User: What is the target?

Advisor: An ArsR family transcriptional regulator from Pseudomonadota. The site is a mostly helical surface together with the target's C-terminal tail.

User: Here are the sequences, numbered sequentially along each chain, with HC and LC marking the antibody's heavy and light chains.

Target: MKNIENLYKSASKAETKLKSLANSNRLMLLCLLQDAPKDVSSLVTASGLSQSVVSQHLAKLKEADVVTADKEGKSIIYKITDPVTLSILSSLYLAYCYPN

Starting antibody Fv: VH: EVKLEESGGGLVQPGGSMKLSCVASGFTSKIFNMNWVRQSPEKGLDWVAEILTFALITVTHYAESVKGRFTISRDDSKNSVYLQMNNLRPEDTGIYYCTPRKYYLEYWGQGTLVTVSA VL: DVVMTQTPLSLPVSLGDQASISCRSSQSLLNKNGDTILHWFLQKPGQSPKLLIYKLSNRESGVPERFSGSGSGTDFTLKISRVEAEDLGVYFCSQAVQLPFTFGGGTKLEIK

Backbone model:
Amino acid sequence: MKNIENLYKSASKAETKLKSLANSNRLMLLCLLQDAPKDVSSLVTASGLSQSVVSQHLAKLKEADVVTADKEGKSIIYKITDPVTLSILSSLYLAYCYPN
Amino acid sequence: EVKLEESGGGLVQPGGSMKLSCVASGFTSKIFNMNWVRQSPEKGLDWVAEILTFALITVTHYAESVKGRFTISRDDSKNSVYLQMNNLRPEDTGIYYCTPRKYYLEYWGQGTLVTVSA
Amino acid sequence: DVVMTQTPLSLPVSLGDQASISCRSSQSLLNKNGDTILHWFLQKPGQSPKLLIYKLSNRESGVPERFSGSGSGTDFTLKISRVEAEDLGVYFCSQAVQLPFTFGGGTKLEIK
């Protein structure tokens, strides 16, 4: 049954994606990034987290293909490029934050 | 500094239509839930509609009294929000405020007057 | 819909007096995080409403310390410790815990 084997492979990839999002600091950084692409210093200011904590979480998100990092001038700009992550964020926002 | 400029109000007969505009400056309107709230002597402050964009979704909500008659929309390239009002009734008369909300209806424009009268 | 009821409708005061405005909701204003989503707005003569107090007791930036919000359950109060001329106008409470967002009928703070 090749369909069952493909389902298990897809489930494993989904598990890896969900684990990359399963952290409150990473979810907060993603919410900040969905507003606009930002560099590390902007995320530090907006989140109140230390630069080392922000950098560690961004590295995990980049490794999981959730965000990309592009050099613009002397800054490295992060943005969310994963549509699956954006869909999950939308659902979580409506469930936990909206309207208040 | 946040600035909001509403326009498009005026006098209209019952059953008529009108489109209100709100142009924002000093912030990027797409990161706000954009609202219309109206004010009249008879009803006081009366929330009309909200449009929000978050990640991949755009969601609209309306007060029951305006559902099916009013449509809120946004054009993020123009930093603008609109309210299309159809089949207007005298009870729709009031000052219409554009009220961007990140959390708490933090900002209010100066308002545009809509009068629905025969 | 959550009904917001303000009292009094008109509050005449002398400058320097303490003023107290009551707001009641028809149901709890607690959100999913346990915050009370009750806000206060001031509309000065000829102006649009402006946010004064958010989430029960938090002053918006630039709001003087003489303004304080409090309450519990469904009963809420805005207090002004010493009324100044710039405080005159209409005060509205509102809830934003659920749609539709709703407002109290207003309290006009005016000079005796």
């Amino acid at each position: 049954m090749k369909n069952i084997e493909n389902l298990y492979k897809s489930a494993s990839k989904a598990e890896t994606k969900l684990k990359s999002l399963a952290n409150s600091n990473r979810l907060m950084l993603l919410c900040l990034l969905q507003d606009a692409p930002k560099d590390v210093s902007s995320l530090v200011t907006a989140s109140g987290l230390s630069q080392s904590v922000v950098s560690q979480h961004l590295a995990k998100l980049k490794e999981a293909d959730v965000v990309t990092a592009d050099k613009e001038g002397k800054s490295i700009i992060y943005k969310i490029t994963d549509p699956v992550t954006l869909s999950i964020l939308s659902s979580l926002y409506l469930a936990y934050c909206y309207p208040n | 500094e946040v600035k909001l400029e509403e326009s498009g109000g005026g006098l209209v007969q019952p059953g008529g239509s009108m489109k209100l505009s709100c142009v924002a400056s000093g912030f990027t309107s797409k990161i706000f839930n954009m609202n219309w709230v109206r004010q009249s002597p008879e009803k006081g402050l009366d929330w009309v509609a909200e449009i929000l964009t978050f990640a991949l979704i755009t969601v609209t909500h309306y007060a029951e009294s305006v559902k099916g008659r009013f449509t809120i929309s946004r054009d993020d390239s123009k930093n603008s929000v609109y309210l299309q009002m159809n089949n207007l009734r005298p009870e729709d008369t009031g000052i219409y405020y554009c009220t961007p909300r990140k959390y708490y209806l933090e900002y209010w424009g100066q308002g545009t007057l809509v009068t629905v009268s025969a | 819909d959550v009904v917001m009821t303000q009292t009094p409708l008109s509050l005449p005061v002398s400058l320097g007096d303490q003023a107290s405005i009551s707001c009641r909701s028809s149901q709890s204003l607690l959100n999913k995080n346990g915050d009370t989503i009750l806000h206060w707005f001031l509309q000065k003569p000829g102006q649009s409403p402006k946010l004064l107090i958010y989430k029960l007791s938090n002053r918006e930036s630039g709001v003087p310390e003489r303004f304080s919000g409090s309450g519990s359950g469904t009963d809420f109060t805005l207090k002004i410790s010493r009324v100044e001329a710039e405080d005159l106008g209409v005060y509205f409470c509102s809830q934003a815990v659920q749609l539709p967002f709703t407002f109290g009928g207003g309290t006009k703070l005016e000079i005796k």

What kind of evidence is there?

Advisor: Every structure and every change in binding is predicted, and none is measured. Each step is compared with the working design, the best so far.

User: The first step is HC R101Y with LC E60A/L99I. HC Arg101 hydrogen-bonds to the backbone of target Pro99, LC Leu99 rests against target Tyr98, and LC Glu60 has no steady contact. What's the binding outcome?

Advisor: No meaningful shift is predicted, so the starting design stays. HC Tyr101 lies against target Asn100 and hydrogen-bonds to it, LC Ile99 only grazes Tyr98, and LC Ala60 makes no lasting contact. Gains and losses may cancel.

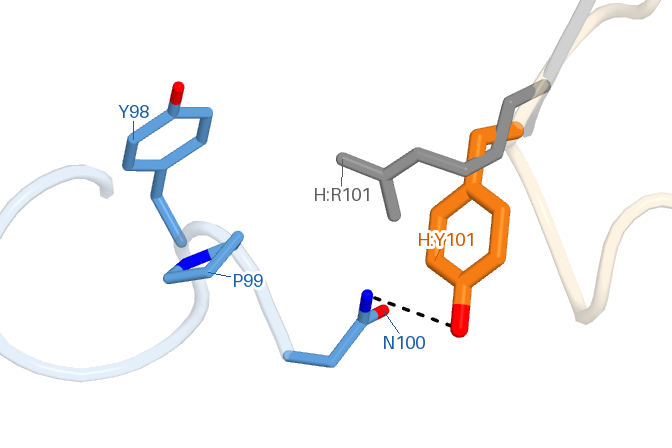
HC R101Y near target Tyr98, Pro99 and Asn100, with the old side chain gray, the new one orange and target residues blue. Here and below, any dashes link polar atoms that lie close in one sampled model; the text goes by what most predictions agree on, which may be fewer bonds.

User: Does HC A55Y with LC F101L improve binding? HC Ala55 touches target Leu86 and makes a backbone hydrogen bond with Gln34, while LC Phe101 sits against target Pro99.

Advisor: No, predicted binding is far worse, and no reliable pose emerges. Tyrosine may be too bulky for alanine's spot, or leucine a poor substitute for a ring against proline.

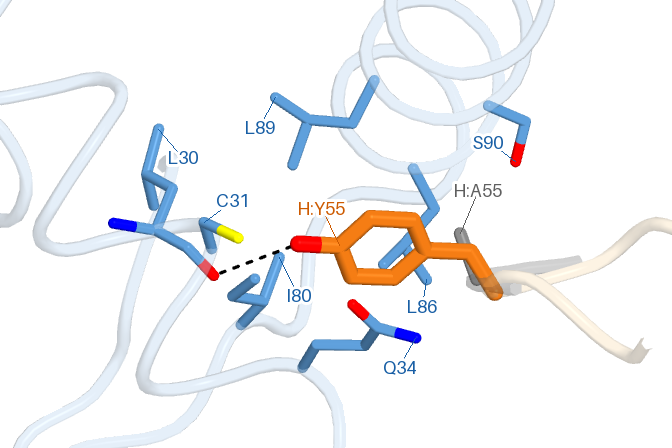
HC A55Y near target Gln34, Leu86, Leu89 and Ser90.

User: HC Phe54 contacts target Gln34, Leu89, Ser90 and Tyr93, HC Ile57 meets Ser90 and Leu94, and LC Leu99 meets Tyr98. How does HC F54R/I57Y with LC L99M fare?

Advisor: It fares far worse in the prediction, with its placement uncertain. A charged arginine plausibly suits this largely nonpolar patch poorly, though the other mutations could contribute.

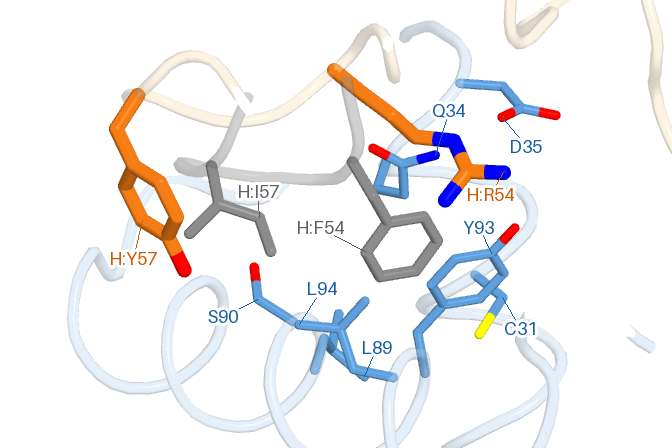
HC F54R/I57Y, laid onto the earlier design's pose, near target Gln34, Leu89, Tyr93 and Leu94.

User: LC Lys32 lies along target Ala95 and Tyr96, and LC Phe101 against Pro99. Would LC K32F/F101T bind better or worse?

Advisor: Far worse, as modelled, and its position on the target is unresolved. Both variants lacking LC Phe101 fall sharply, which hints that the ring matters, but each carries a second mutation.

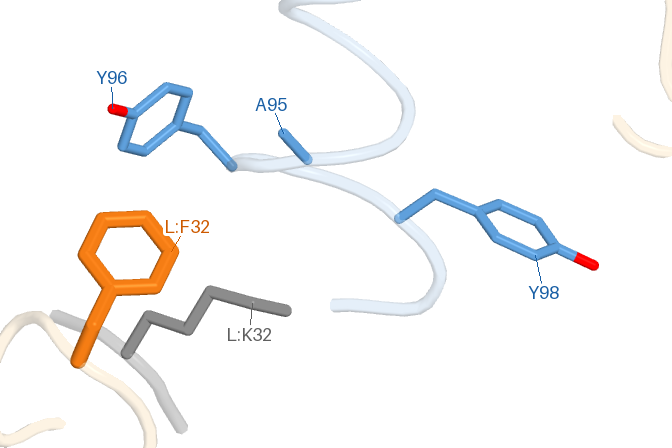
LC K32F, laid onto the earlier design's pose, near target Ala95, Tyr96 and Tyr98.

User: Rate HC I57S with LC K32R: helps, hurts, or neutral? The old isoleucine touches target Ser90 and Leu94, the lysine Ala95 and Tyr96.

Advisor: It hurts predicted binding badly and leaves no trustworthy pose. Serine gives up most of isoleucine's hydrophobic surface, a likely cost. Arginine keeps lysine's charge, but its broader tip may not fit.

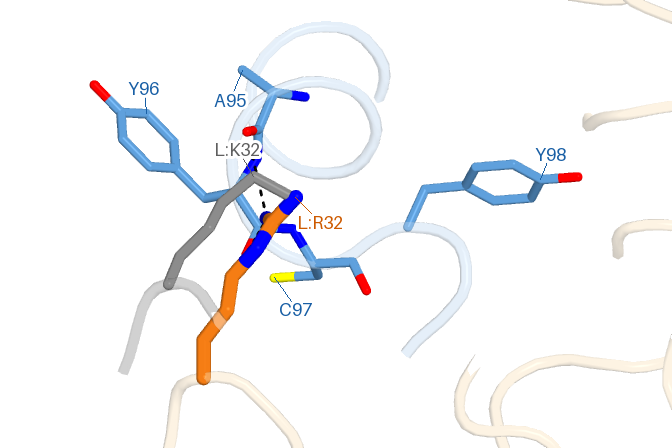
LC K32R near target Ala95, Tyr96 and Tyr98.

User: How does HC L52R with LC N31T look? HC Leu52 leans on target Tyr98, and LC Asn31 touches target Asn100 and hydrogen-bonds to its backbone.

Advisor: Poor; computed binding deteriorates, and the docking is uncertain. Arginine brings charge to a nonpolar contact, and the shorter threonine may miss the hydrogen bond. The working design remains the starting one.

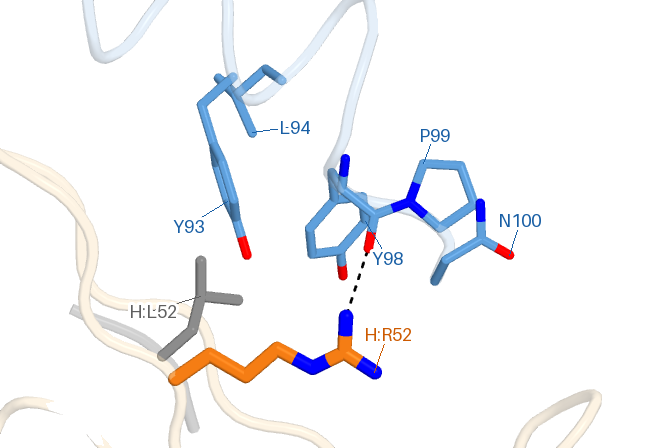
HC L52R near target Tyr93, Leu94 and Tyr98.

User: HC Phe32 has no steady contact, HC Ile57 touches target Ser90 and Leu94, and LC Leu99 touches Tyr98. What's the outcome of HC F32R/I57L with LC L99I?

Advisor: A predicted improvement, and all three mutations enter the working design. HC Arg32 forms a salt bridge with target Asp35 and lies against Tyr93. HC Leu57 keeps isoleucine's contacts, while LC Ile99 just brushes Tyr98. Nearby, HC Phe54 trades Ser90 for Cys31. Pairing the acidic Asp35 with a positive charge is the likeliest gain, although it isn't tested alone.

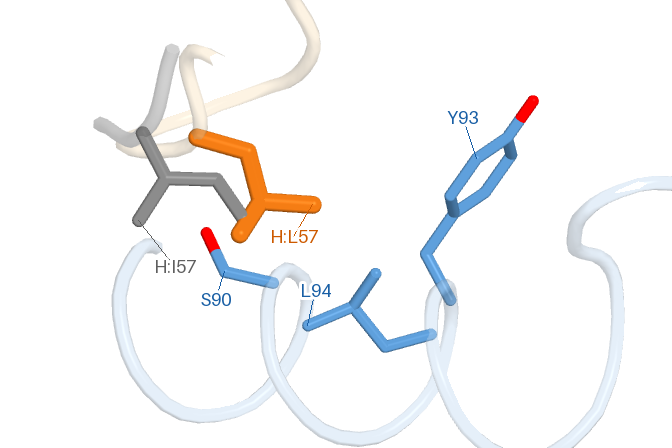
HC I57L near target Ser90, Tyr93 and Leu94.

User: Does HC F54I/V59L with LC Q98F improve binding? HC Phe54 now contacts target Cys31, Gln34, Leu89 and Tyr93. HC Val59 grazes target Tyr98, and LC Gln98 grazes Pro99.

Advisor: No, the prediction is far worse, without a dependable pose. Isoleucine is hydrophobic but may lack the breadth to span four residues. The two enlarged side chains might also crowd the interface.

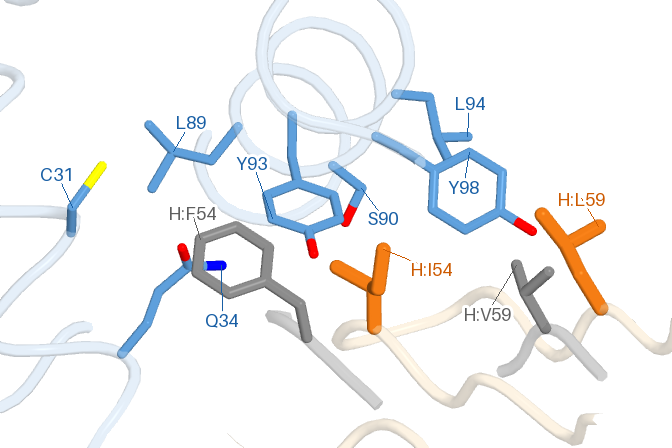
HC F54I/V59L near target Cys31, Gln34, Leu89, Tyr93 and Tyr98.

User: How does HC N33D with LC I37F/I99F fare? HC Asn33 skims target Tyr93 and Tyr98, LC Ile37 touches Asn100, and LC Ile99 skims Tyr98.

Advisor: About equally, by prediction, so nothing carries forward. HC Asp33 has no steady partner, LC Phe37 still meets Asn100, and LC Phe99 covers target Tyr98 and Pro99. The contacts don't explain why that extra packing brings no net gain.

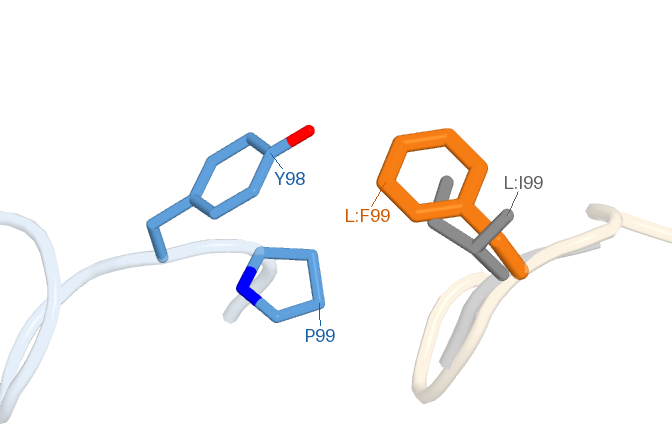
LC I99F near target Tyr98 and Pro99.

User: Would HC A55T with LC I37Y bind better or worse? The alanine touches target Gln34 and Leu86, the isoleucine Asn100.

Advisor: Far worse is the prediction, and no binding mode is clear. Since a ring at LC 37 seems tolerated in the previous step, suspicion falls on the branched threonine crowding alanine's space. Tyrosine's hydroxyl could also be responsible.

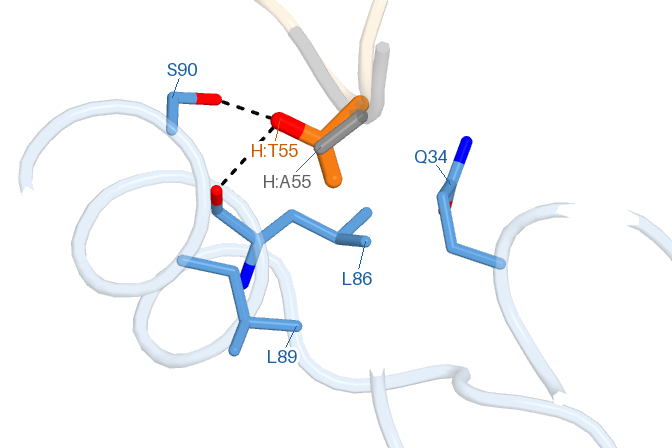
HC A55T near target Gln34, Leu86, Leu89 and Ser90.

User: Rate HC S29I with LC I99F. HC Ser29 touches target Asp35, and LC Ile99 has only glancing contact with Tyr98.

Advisor: Neutral, as computed, and the working design stands. HC Ile29 loses Asp35, which HC Ile31 picks up. LC Phe99 again reaches Tyr98 and Pro99 without a net benefit, suggesting that extra bulk there adds little.

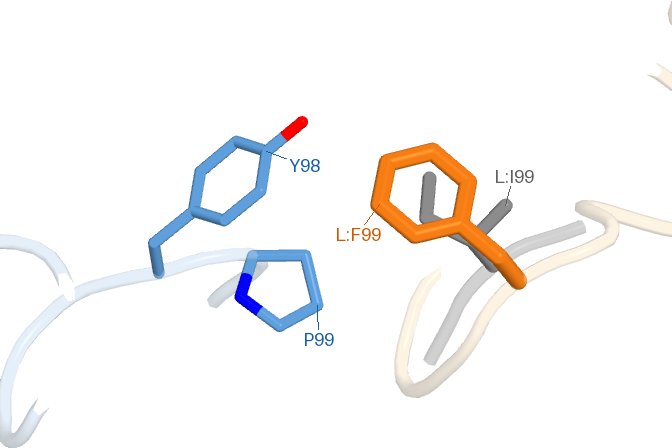
LC I99F beside target Tyr98 and Pro99.

User: How does HC F54W/R101Y look? Phe54 sits among target Cys31, Gln34, Leu89 and Tyr93, while Arg101 hydrogen-bonds to Asn100 and the Pro99 backbone.

Advisor: Promising: predicted binding improves, and both mutations are kept. HC Trp54 retains those neighbours and adds a hydrogen bond to target Asp35, which its indole NH can offer and phenylalanine cannot. HC Tyr101 rests against Asn100 without arginine's hydrogen bonds. R101Y also appears in the neutral first step, so tryptophan is the more plausible contributor.

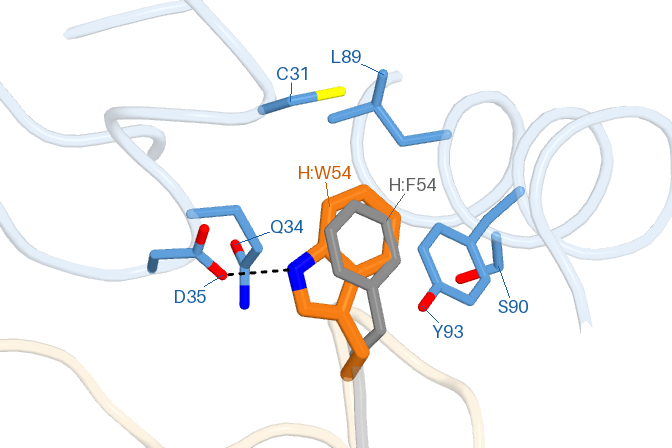
HC F54W near target Cys31, Gln34, Asp35, Leu89 and Tyr93.

User: What's the outcome of HC S29D/Y101N? Ser29 contacts target Asp35, and Tyr101 contacts Asn100.

Advisor: An improvement in modelled binding, making this the working design. HC Asp29 forms a salt bridge with target Lys38, though it also lies against the like-charged Asp35. HC Asn101 only brushes Pro99 and Asn100. The new bridge probably outweighs the repulsion, perhaps helped by HC Arg32 offsetting Asp35's charge.

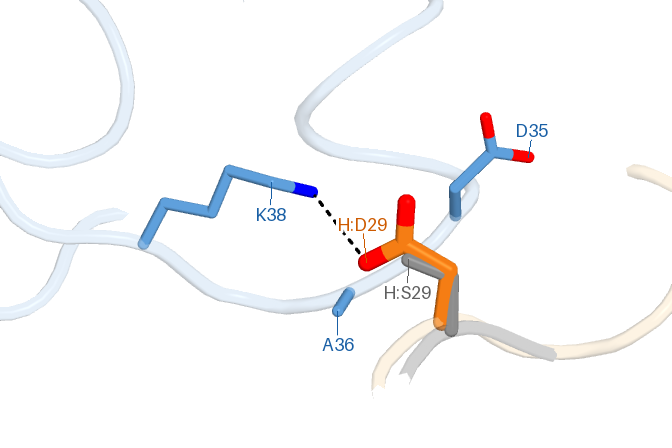
HC S29D near target Asp35, Ala36 and Lys38.

User: Does HC D29Y/L56N improve binding? Asp29 pairs with target Lys38 beside Asp35. Leu56 touches target Leu86 and Ser87, with a backbone hydrogen bond to Ser90.

Advisor: No, it makes predicted binding far worse. HC Tyr29 finds no steady contact, and the hydrogen bonds from HC Lys30 and Trp54 to Asp35 disappear. HC Asn56 hydrogen-bonds to Ser87 and Ser90 but gives up Leu86. Those polar bonds apparently can't repay the lost salt bridge and hydrophobic contact.

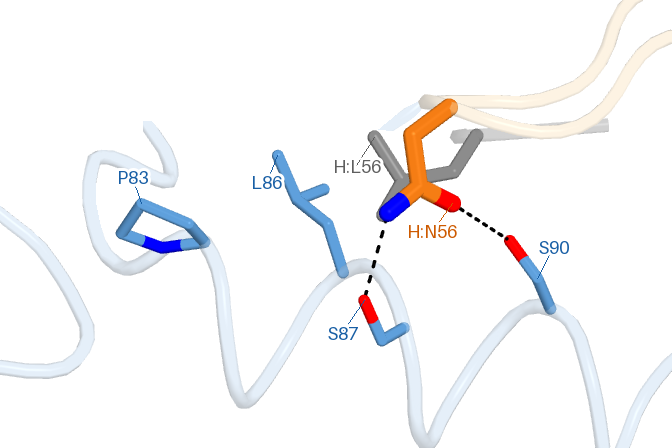
HC L56N near target Pro83, Leu86, Ser87 and Ser90.

User: How does HC E50D/L57V fare? Glu50 touches and hydrogen-bonds to target Tyr98, and Leu57 now spans Ser90, Tyr93 and Leu94.

Advisor: It is expected to fare worse. HC Asp50 keeps the hydrogen bond but loses the packing, and HC Val57 no longer reaches Tyr93. Each side chain is a carbon shorter, which probably loosens the fit.

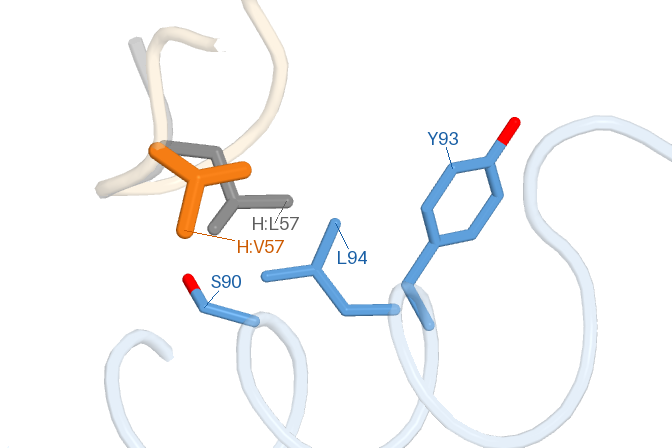
HC L57V near target Ser90, Tyr93 and Leu94.

User: Would HC E50D/A55P/N101V bind better or worse? Glu50 holds target Tyr98, Ala55 touches Gln34, and Asn101 grazes Pro99 and Asn100.

Advisor: Far worse, according to the prediction. HC Asp50 keeps both interactions with Tyr98 this time, and HC Val101 has no steady contact. HC Pro55 meets Leu86 instead of Gln34, while HC Trp54 leaves Cys31 and Gln34 for Ser90 and Leu94. Proline's constrained backbone may reshape the loop and displace the tryptophan.

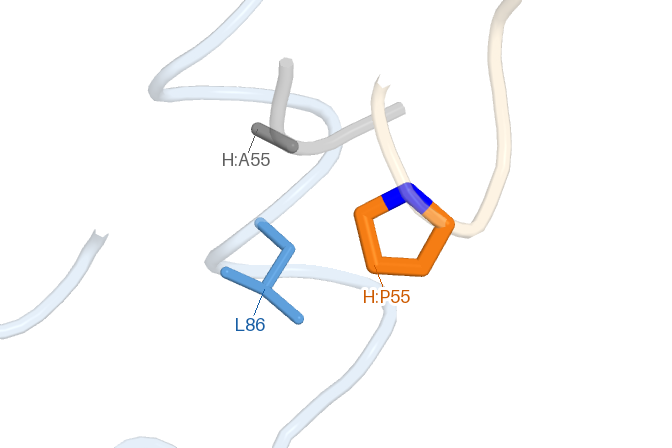
HC A55P near target Leu86, with the old binder laid onto the new pose.

User: Rate HC L57S/V59I. Leu57 covers target Ser90, Tyr93 and Leu94, and Val59 skims Leu94 and Tyr98.

Advisor: It hurts, with a large predicted loss. HC Ser57 keeps only a faint contact with Ser90. HC Ile59 settles against Leu94 but apparently doesn't compensate. Together with the earlier serine and valine variants, this suggests HC 57 needs hydrophobic reach.

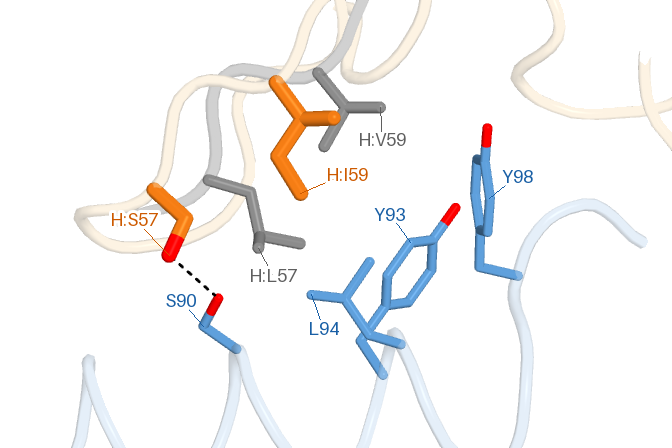
HC L57S/V59I near target Ser90, Tyr93, Leu94 and Tyr98.

User: How does HC D29S with LC A96L look? HC Asp29 bridges to target Lys38 next to Asp35, and LC Ala96 makes a backbone hydrogen bond with Asn100.

Advisor: Poor; predicted binding falls sharply, so the working design is unchanged. LC Leu96 keeps its hydrogen bond. HC Ser29 loses Lys38 and hardly reaches Asp35, and HC Lys30 and Trp54 again lose their bonds to Asp35. Asp29 may therefore steady this whole network, though leucine's bulk could add to the loss.

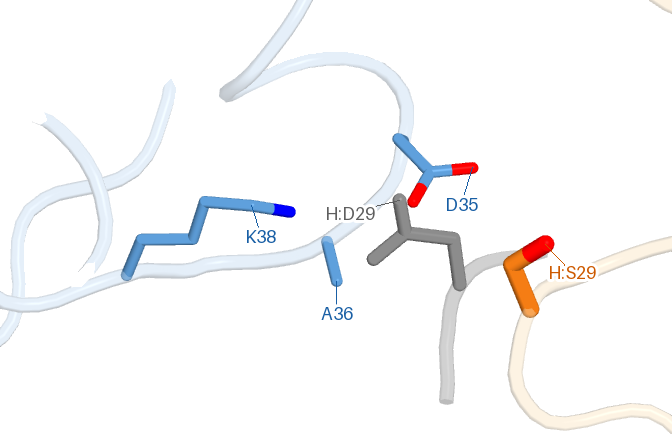
HC D29S near target Asp35, Ala36 and Lys38.

User: Which design is best overall?

Advisor: The one carrying HC S29D/F32R/F54W/I57L/R101N and LC L99I. It is predicted to bind far better than the start, and its interface is modelled with confidence.

Final sequence: VH: EVKLEESGGGLVQPGGSMKLSCVASGFTDKIRNMNWVRQSPEKGLDWVAEILTWALLTVTHYAESVKGRFTISRDDSKNSVYLQMNNLRPEDTGIYYCTPNKYYLEYWGQGTLVTVSA VL: DVVMTQTPLSLPVSLGDQASISCRSSQSLLNKNGDTILHWFLQKPGQSPKLLIYKLSNRESGVPERFSGSGSGTDFTLKISRVEAEDLGVYFCSQAVQIPFTFGGGTKLEIK

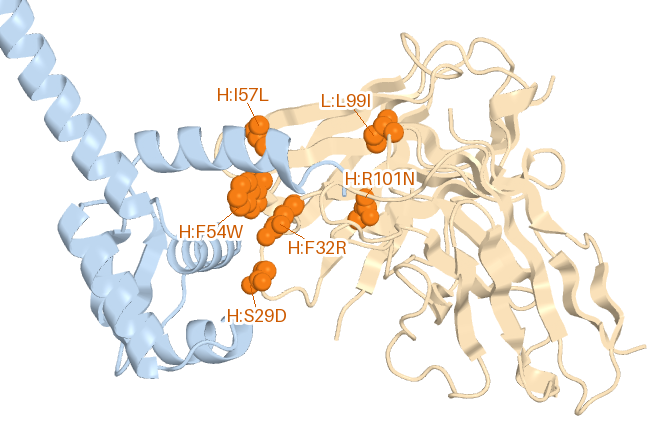
The final complex, with the target pale blue, the binder pale orange and side chains that differ from the start as orange spheres.

User: What does this target want from a binder?

Advisor: These lessons are inferred from grouped mutations. On the helices, the predictions favor a broad aromatic at HC 54, ideally tryptophan, covering target Cys31, Gln34, Leu89 and Tyr93. Beside it they favor a small alanine at HC 55 and leucines at HC 56 and 57, against target Leu86 and Leu94 respectively. At the charged edge, they favor HC Arg32 for target Asp35 and HC Asp29 for Lys38.

Along the tail, they favor keeping HC Glu50, Leu52 and His61 around target Tyr98, LC Lys32 by Ala95 and Tyr96, LC Phe101 against Pro99, and LC Asn31 and Ala96 at Asn100. LC 99 and HC 101 each accept several side chains.

The predictions argue against arginine at HC 52 or 54, larger or rigid residues at HC 55, short or polar ones at HC 57, and giving up the salt bridge to target Lys38.